# Side-chain changes in a minibinder against a TetR C-terminal domain protein

The target, a Hyphomicrobiales protein containing a Proteobacteria-type TetR transcriptional regulator C-terminal domain, has the sequence: MLTRLGKAFVEFLCQPSGISPLRTVMSIAERMPEVGRSFYEAGPMCGITRLGAHLDAQVEARVLKIEDTEVAAAQALDSCQSTMFKPLLFNAGGAPTEERVAYVVGIAVRTFLAAYQRR

The starting design, a 93-residue minibinder, has the sequence: DDFDLLREMLLLIKEYGDISDDEELYEELKKKMLKSSKLKMFLEVYESGDEDDFDDFFENGDFENEEDRFDFPWMIIFVKAIFRFLRRRRKKQ

Structure prediction before any mutation:
Amino acid sequence: MLTRLGKAFVEFLCQPSGISPLRTVMSIAERMPEVGRSFYEAGPMCGITRLGAHLDAQVEARVLKIEDTEVAAAQALDSCQSTMFKPLLFNAGGAPTEERVAYVVGIAVRTFLAAYQRR
Amino acid sequence: DDFDLLREMLLLIKEYGDISDDEELYEELKKKMLKSSKLKMFLEVYESGDEDDFDDFFENGDFENEEDRFDFPWMIIFVKAIFRFLRRRRKKQ
């Protein structure tokens, strides 16, 4: 279920424990792009690939109509984190409440289904 | 804590990553990982030589508590990123 997946993803992503090492990776990436590339492959790319495979199954089942499941997966994950992850990354806000996460993820899933749900 | 150790490992890479002695860097990173039972476990997976064990642990691992469900994915991502970087440097020789 996309809503449950999106909430779990945002809860994981917004854990403050991972943010400080992530900032350090970002500070390194310009000088040593191999570090940035290794992080992207280990985290974000794996998430996109796994969700994309789930979306492929939904297209095969004729539940969804999607031209590019990789892009759709990436955009779904990006939209779930809106207003919550970047403030944490820039140290410009605190962790979101469970209610805030559910609200934003709900909007992201509804937008996604409006674009891709058959009929 | 474990994420402070990961950050220190990344700072070592930032400071010394352009310096050519990969064996020296690896030993310093290993010393930091041995300070934590969780990071020591990931070091053992890396030294076994099978990166696929990380993926299997991430997908099928049993967690001792709810906090580990969120911390372990972050730890795995950072450890995989660090060891992928180290392996790529060895191949360039």

The site is a largely helical surface running from target Glu11 to Gly43. Binder helix 1 lies along target Pro21, Thr24, Val25 and Ile28, near Arg31, while binder helix 5 reaches from target Phe12 across Gly18 and Phe39 to Glu41. All structures and binding outcomes described here come from computation, not measurement. Each mutant is made from, and compared with, the best design so far, called the reference.

## 1. R88K

Given R88K, the binder is predicted to bind the target about as well as before. On helix 5, lysine keeps the arginine's salt bridge to target Glu41 and its proximity to the like-charged Arg37, but loses the hydrogen bond to Ser38. That bond appears dispensable, and the starting design remains the reference.

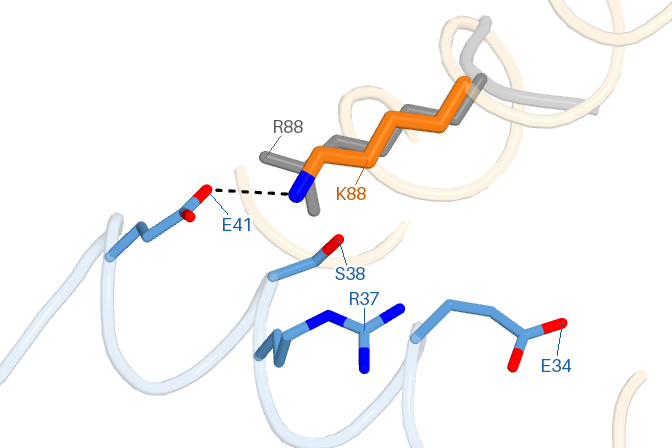
R88K beside target Arg37, Ser38 and Glu41, with the old side chain in gray, the new one in orange and target residues in blue. Each close-up shows one of several predicted models, with close polar atoms joined by dashes; the text follows the consensus of the predictions, so the two can differ.

## 2. L10H

L10H is expected to make the binder much looser than the reference. Leu10, on helix 1, rests against target Pro21, Thr24 and Val25, whereas the histidine mutant cannot be placed reliably on the target. A polar ring probably suits this mostly nonpolar patch poorly, and leucine stays.

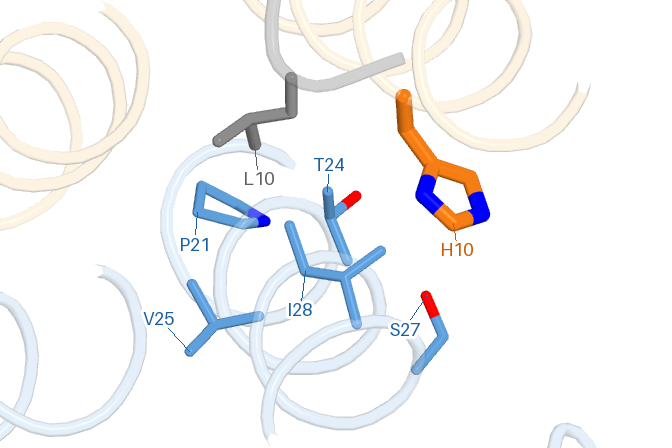
L10H with target Pro21, Thr24, Val25 and Ile28.

## 3. I13Y

The calculations indicate that I13Y strongly disfavors complex formation. Ile13, also on helix 1, lies against target Met32. No dependable binding arrangement emerges with tyrosine, whose longer, rigid side chain may not fit the available space. The change is discarded.

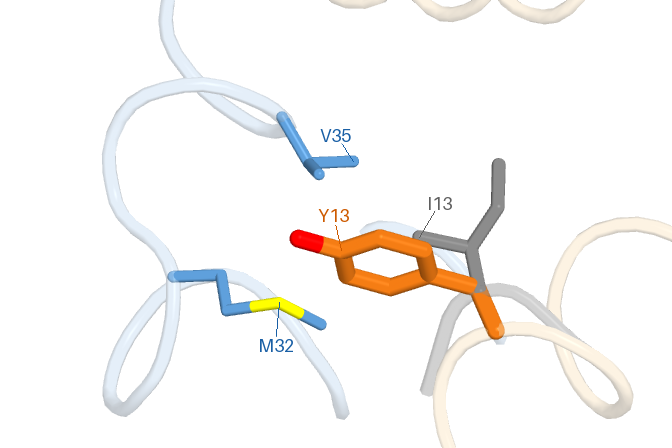
I13Y laid onto the reference's pose, near target Met32 and Val35.

## 4. P73G

The predicted effect of P73G is stronger binding. Pro73, on helix 5, contacts target Phe12, which glycine only grazes. Binder Ile77 now meets Phe12 instead, although binder Phe3 loses touch with target Pro21. Removing the rigid proline ring may let helix 5 settle more comfortably against the target. This mutant becomes the reference.

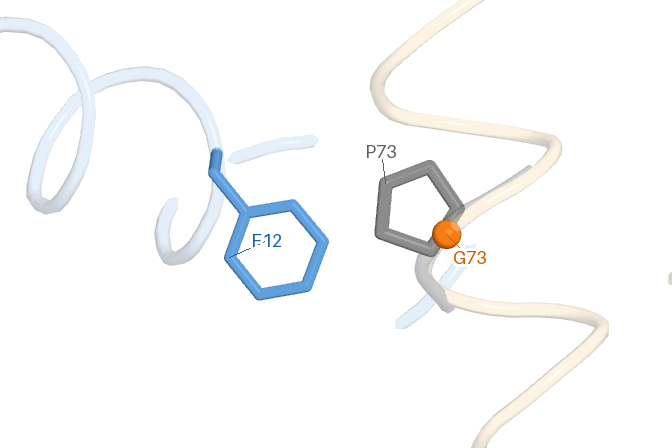
P73G next to target Phe12.

## 5. K80E, F85D and R88G

With K80E, F85D and R88G together, the binder is predicted to bind far worse. Along helix 5, Lys80 only brushes target Ala42, Phe85 covers target Met32, Glu34 and Val35, and Arg88 pairs with target Glu41. The mutant has no well-defined bound position and is discarded. Replacing positive and nonpolar groups with acids near two target glutamates is plausibly costly, but no single change can be blamed.

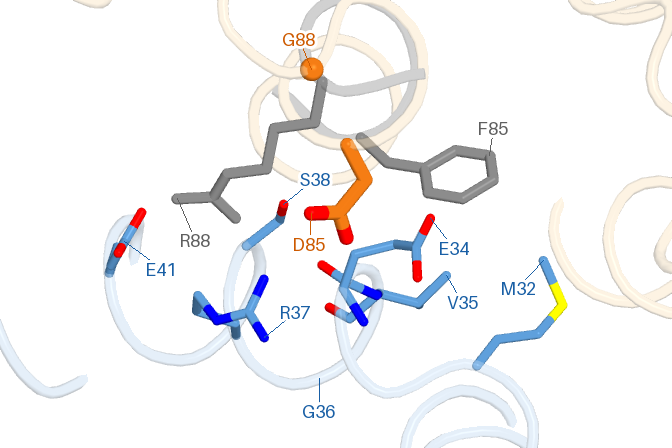
F85D and R88G laid onto the reference's pose, near target Met32, Glu34, Val35, Ser38 and Glu41.

## 6. W74N

W74N is modelled as a much looser binder than the reference. Trp74, on helix 5, hydrogen-bonds to the backbone of target Phe12 and lies against Phe12, Leu13, Gln15, Gly18 and Phe39. Asparagine only touches Phe12, and binder Asp71 also loses its hydrogen bond to target Ser17. The broad indole seems to fill a space that a small amide cannot, so tryptophan stays.

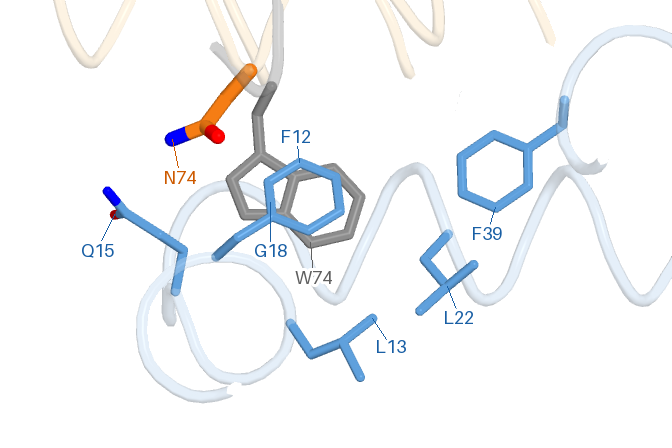
W74N among target Phe12, Leu13, Gln15, Gly18 and Phe39.

## 7. F3K, K14Y and F85L

According to the calculations, combining F3K, K14Y and F85L strongly disfavors the complex. In the reference, Phe3 touches target Ser17, Lys14 meets target Ile28 and Arg31, and Phe85 covers the patch around target Val35. Both binding helices are altered at once, and the mutant's placement is too uncertain to separate the effects. None of the changes is kept.

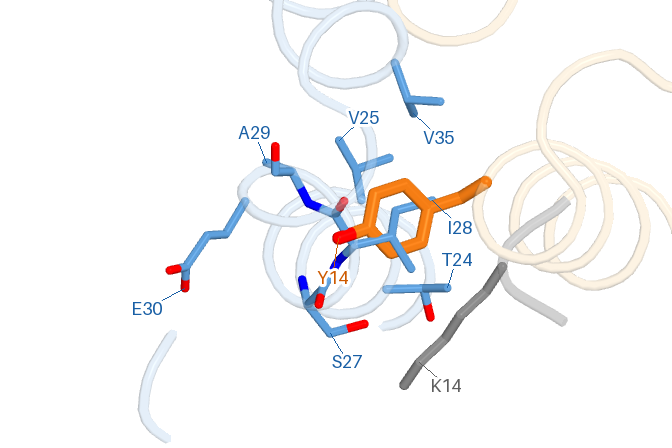
K14Y laid onto the reference's pose, near target Ser27, Ile28 and Glu30.

## 8. K14D

K14D is expected to strengthen binding. On helix 1, aspartate preserves the lysine's contact with target Ile28 and the backbone hydrogen bond with Arg31, and adds a salt bridge to that arginine. Exchanging a like charge for an opposite one probably outweighs the losses elsewhere, which include binder Ile13's contact with target Met32 and binder Lys92's salt bridge to target Glu34. This mutant becomes the reference.

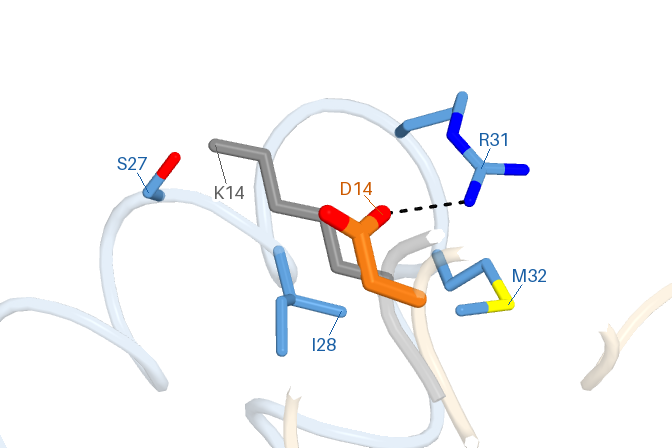
K14D with target Ser27, Ile28, Arg31 and Met32.

## 9. F3Y

If the binder is given F3Y, it is predicted to bind worse. Both rings lie against target Ser17 and Pro21 from the start of helix 1, and the added hydroxyl gains no hydrogen bond to the target. The contacts do not explain the decline. Phe3 is retained.

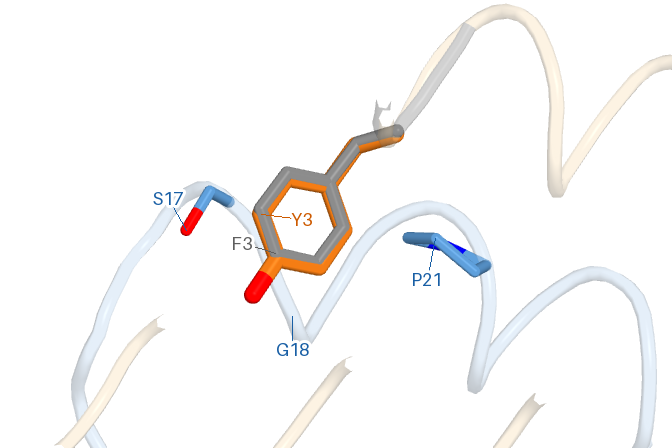
F3Y with target Ser17, Gly18 and Pro21.

## 10. I77L

I77L is expected to loosen binding relative to the reference. Ile77, on helix 5, fits among target Phe12, Phe39, Ala42 and Gly43, but leucine reaches only Phe39 and Gly43. The side chains are isomers, so the position of the branch, rather than hydrophobicity, seems to matter. Isoleucine stays.

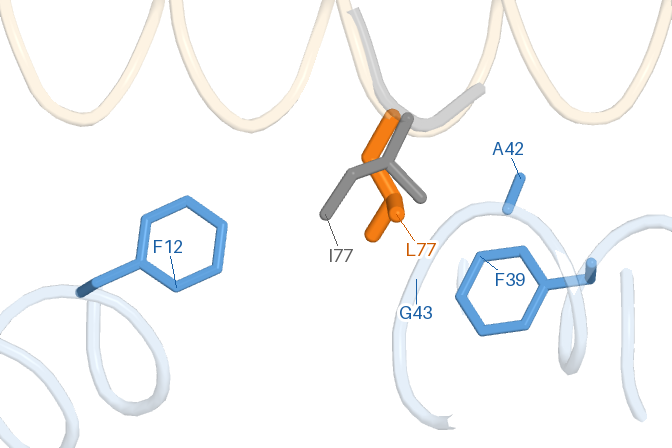
I77L among target Phe12, Phe39, Ala42 and Gly43.

## 11. L10S

The calculations indicate that L10S strongly disfavors complex formation, and the mutant adopts no reliable pose. Serine is probably too short and polar to replace leucine against target Pro21, Thr24 and Val25. Together with the histidine mutant, this suggests that the patch calls for a nonpolar partner. Leu10 remains.

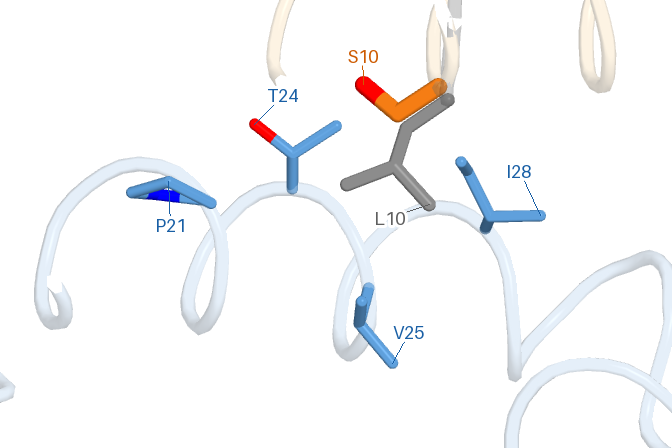
L10S laid onto the reference's pose, near target Pro21, Thr24 and Val25.

## 12. F70L

F70L leaves predicted binding neither stronger nor weaker. On helix 5, leucine preserves the phenylalanine's contacts with target Phe12 and Gln15 while giving up Glu11. An aromatic ring therefore seems unnecessary here, but with no clear gain the reference is unchanged.

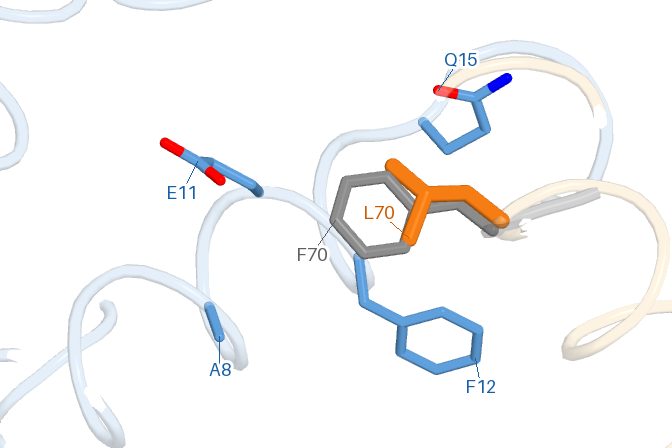
F70L with target Glu11, Phe12 and Gln15.

## 13. R84S

Given R84S, the binder is expected to bind much as before. Although Arg84 on helix 5 pairs with target Glu41 in the starting design, in the present reference it only skims Ser38, Glu41 and Ala42. Serine likewise grazes Ser38 and Glu41, so there is apparently little to lose. The change is not adopted.

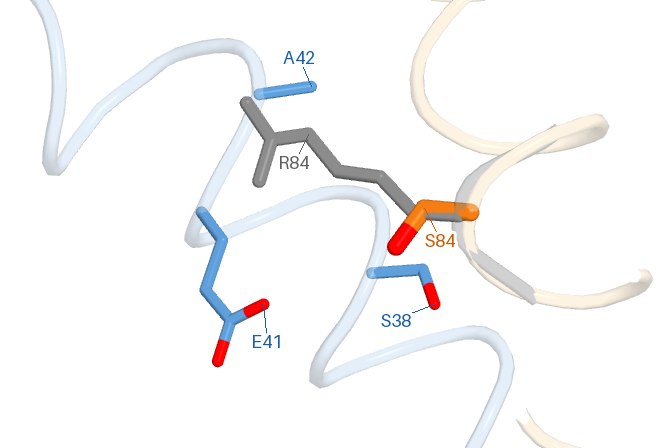
R84S near target Ser38, Glu41 and Ala42.

## 14. D71F

D71F is predicted to make the binder far looser than the reference. Asp71, on helix 5, hydrogen-bonds to target Ser17. Phenylalanine cannot accept that bond and finds no persistent contact in exchange, which suggests that a polar link is worth more here than nonpolar bulk. Aspartate stays.

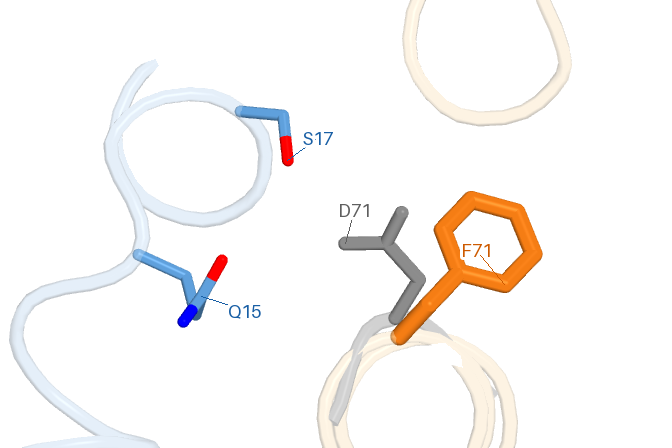
D71F near target Gln15 and Ser17.

## 15. F70Y, W74N and R84K

In the calculations, F70Y, W74N and R84K together strongly disfavor the complex. Tyr70 adds a hydrogen bond to target Glu11, and Lys84 settles against target Ser38 and Glu41. Asn74, however, again touches only target Phe12, losing the backbone hydrogen bond and the contacts with Leu13 and Gly18. Since W74N alone carries a large predicted penalty, it is the probable cause. The mutant is discarded.

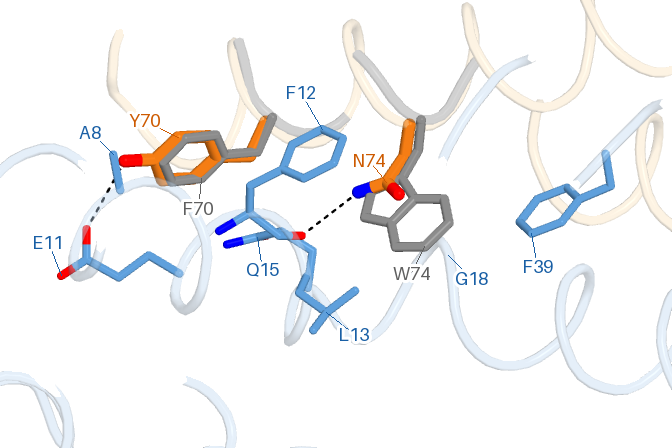
W74N and F70Y with target Glu11, Phe12, Leu13 and Gly18.

## 16. R7V

R7V is expected to leave binding about the same. Arg7, on helix 1, lies against target Thr24 and hydrogen-bonds to it, whereas valine touches Pro21 instead. The nonpolar contact may offset the lost bond, or neither may contribute much. The reference stands.

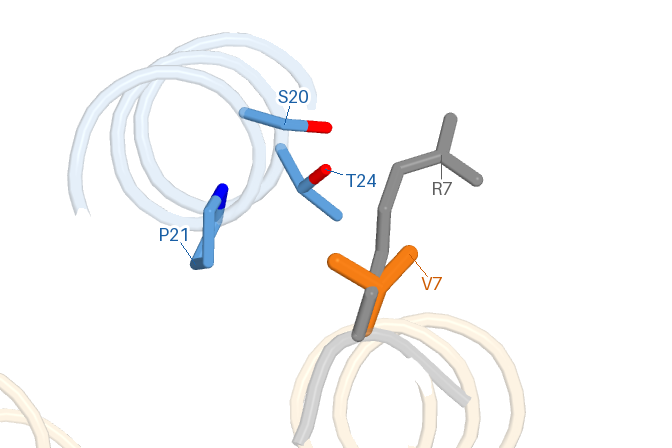
R7V with target Ser20, Pro21 and Thr24.

## 17. D14E, E67Q and F78Y

With D14E, E67Q and F78Y together, the binder is predicted to bind better. Glu14 loses the aspartate's salt bridge to target Arg31, but keeps the backbone hydrogen bond and the Ile28 contact, and reaches Met32. On helix 5, Gln67 hydrogen-bonds to target Gln15, where Glu67 has a bond involving the backbone.

Tyr78 keeps the phenylalanine's contacts with target Gly18, Pro21, Leu22 and Phe39, gives up Val25, and gains hydrogen bonds to the backbone of Gly18 and Leu22. Binder Trp74 also picks up target Ile19. A hydroxyl with backbone partners could well be favorable, but none of the changes is tested alone. All are carried into the new reference.

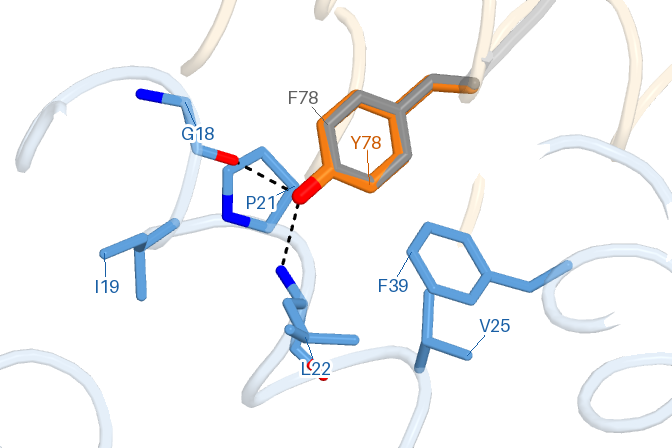
F78Y among target Gly18, Pro21, Leu22, Val25 and Phe39.

## 18. Q67S, F70Y and W74N

Q67S, F70Y and W74N together are expected to give a much looser binder. Ser67 maintains a hydrogen bond to target Gln15, and Tyr70 again adds one to Glu11. This time Asn74 keeps the bond to the target's Phe12 backbone and touches Phe12 and Gly18, but misses Leu13 and Ile19. The result suggests that hydrogen bonding cannot replace the tryptophan's bulk. The mutant is discarded.

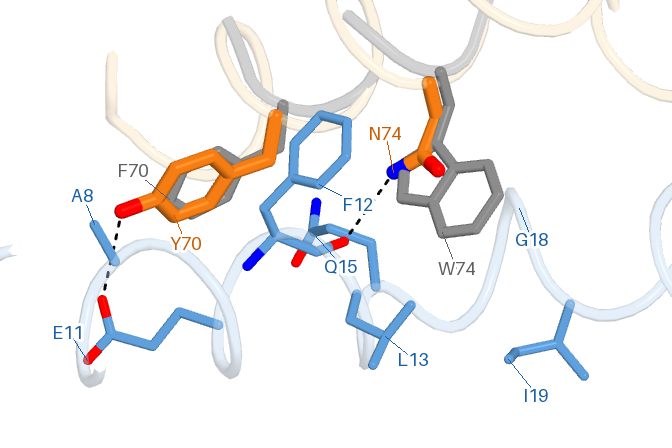
W74N and F70Y with target Glu11, Phe12, Leu13, Gly18 and Ile19.

## The final design and what the target asks of a binder

The best design is mutant 17, which differs from the start by K14E, E67Q, P73G and F78Y. It is predicted to bind far better, with a confidently modelled interface.

Its sequence is: DDFDLLREMLLLIEEYGDISDDEELYEELKKKMLKSSKLKMFLEVYESGDEDDFDDFFENGDFENEQDRFDFGWMIIYVKAIFRFLRRRRKKQ

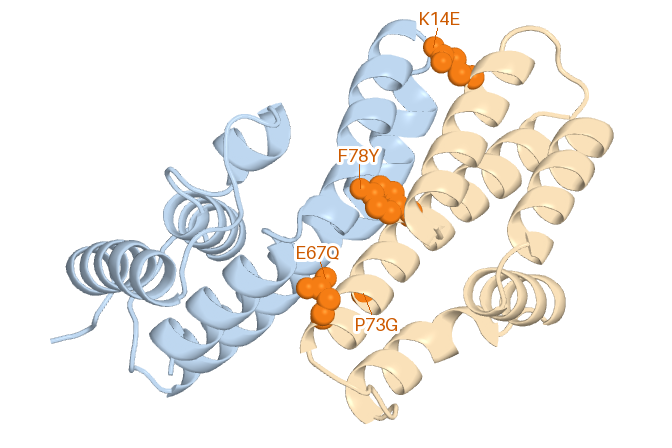
The final complex, with the target in pale blue, the binder in pale orange and side chains that differ from the start as orange spheres.

On binder helix 5, the predictions favor a large aromatic, Trp74, against target Phe12, Leu13 and Gly18, the β-branched Ile77 between target Phe12 and Phe39, and a hydrogen-bond acceptor, Asp71, facing target Ser17. Glycine is preferred to proline at position 73. Tyr78, bonded to the target backbone, and Gln67 are supported only as part of a combination. Phe85 covers target Met32 and Val35, although its own contribution is not isolated.

On binder helix 1, the predictions favor the nonpolar Leu10 against target Thr24 and Val25, and an acidic residue over lysine at position 14, near target Arg31, which also pairs with binder Asp18. Binder positions 7, 70, 84 and 88 each tolerate the single change tried there.

The changes to avoid, on these predictions, are polar residues at binder position 10, a small amide at 74, aromatic bulk at 13 or 71 and, with a smaller penalty, tyrosine at 3 or leucine at 77.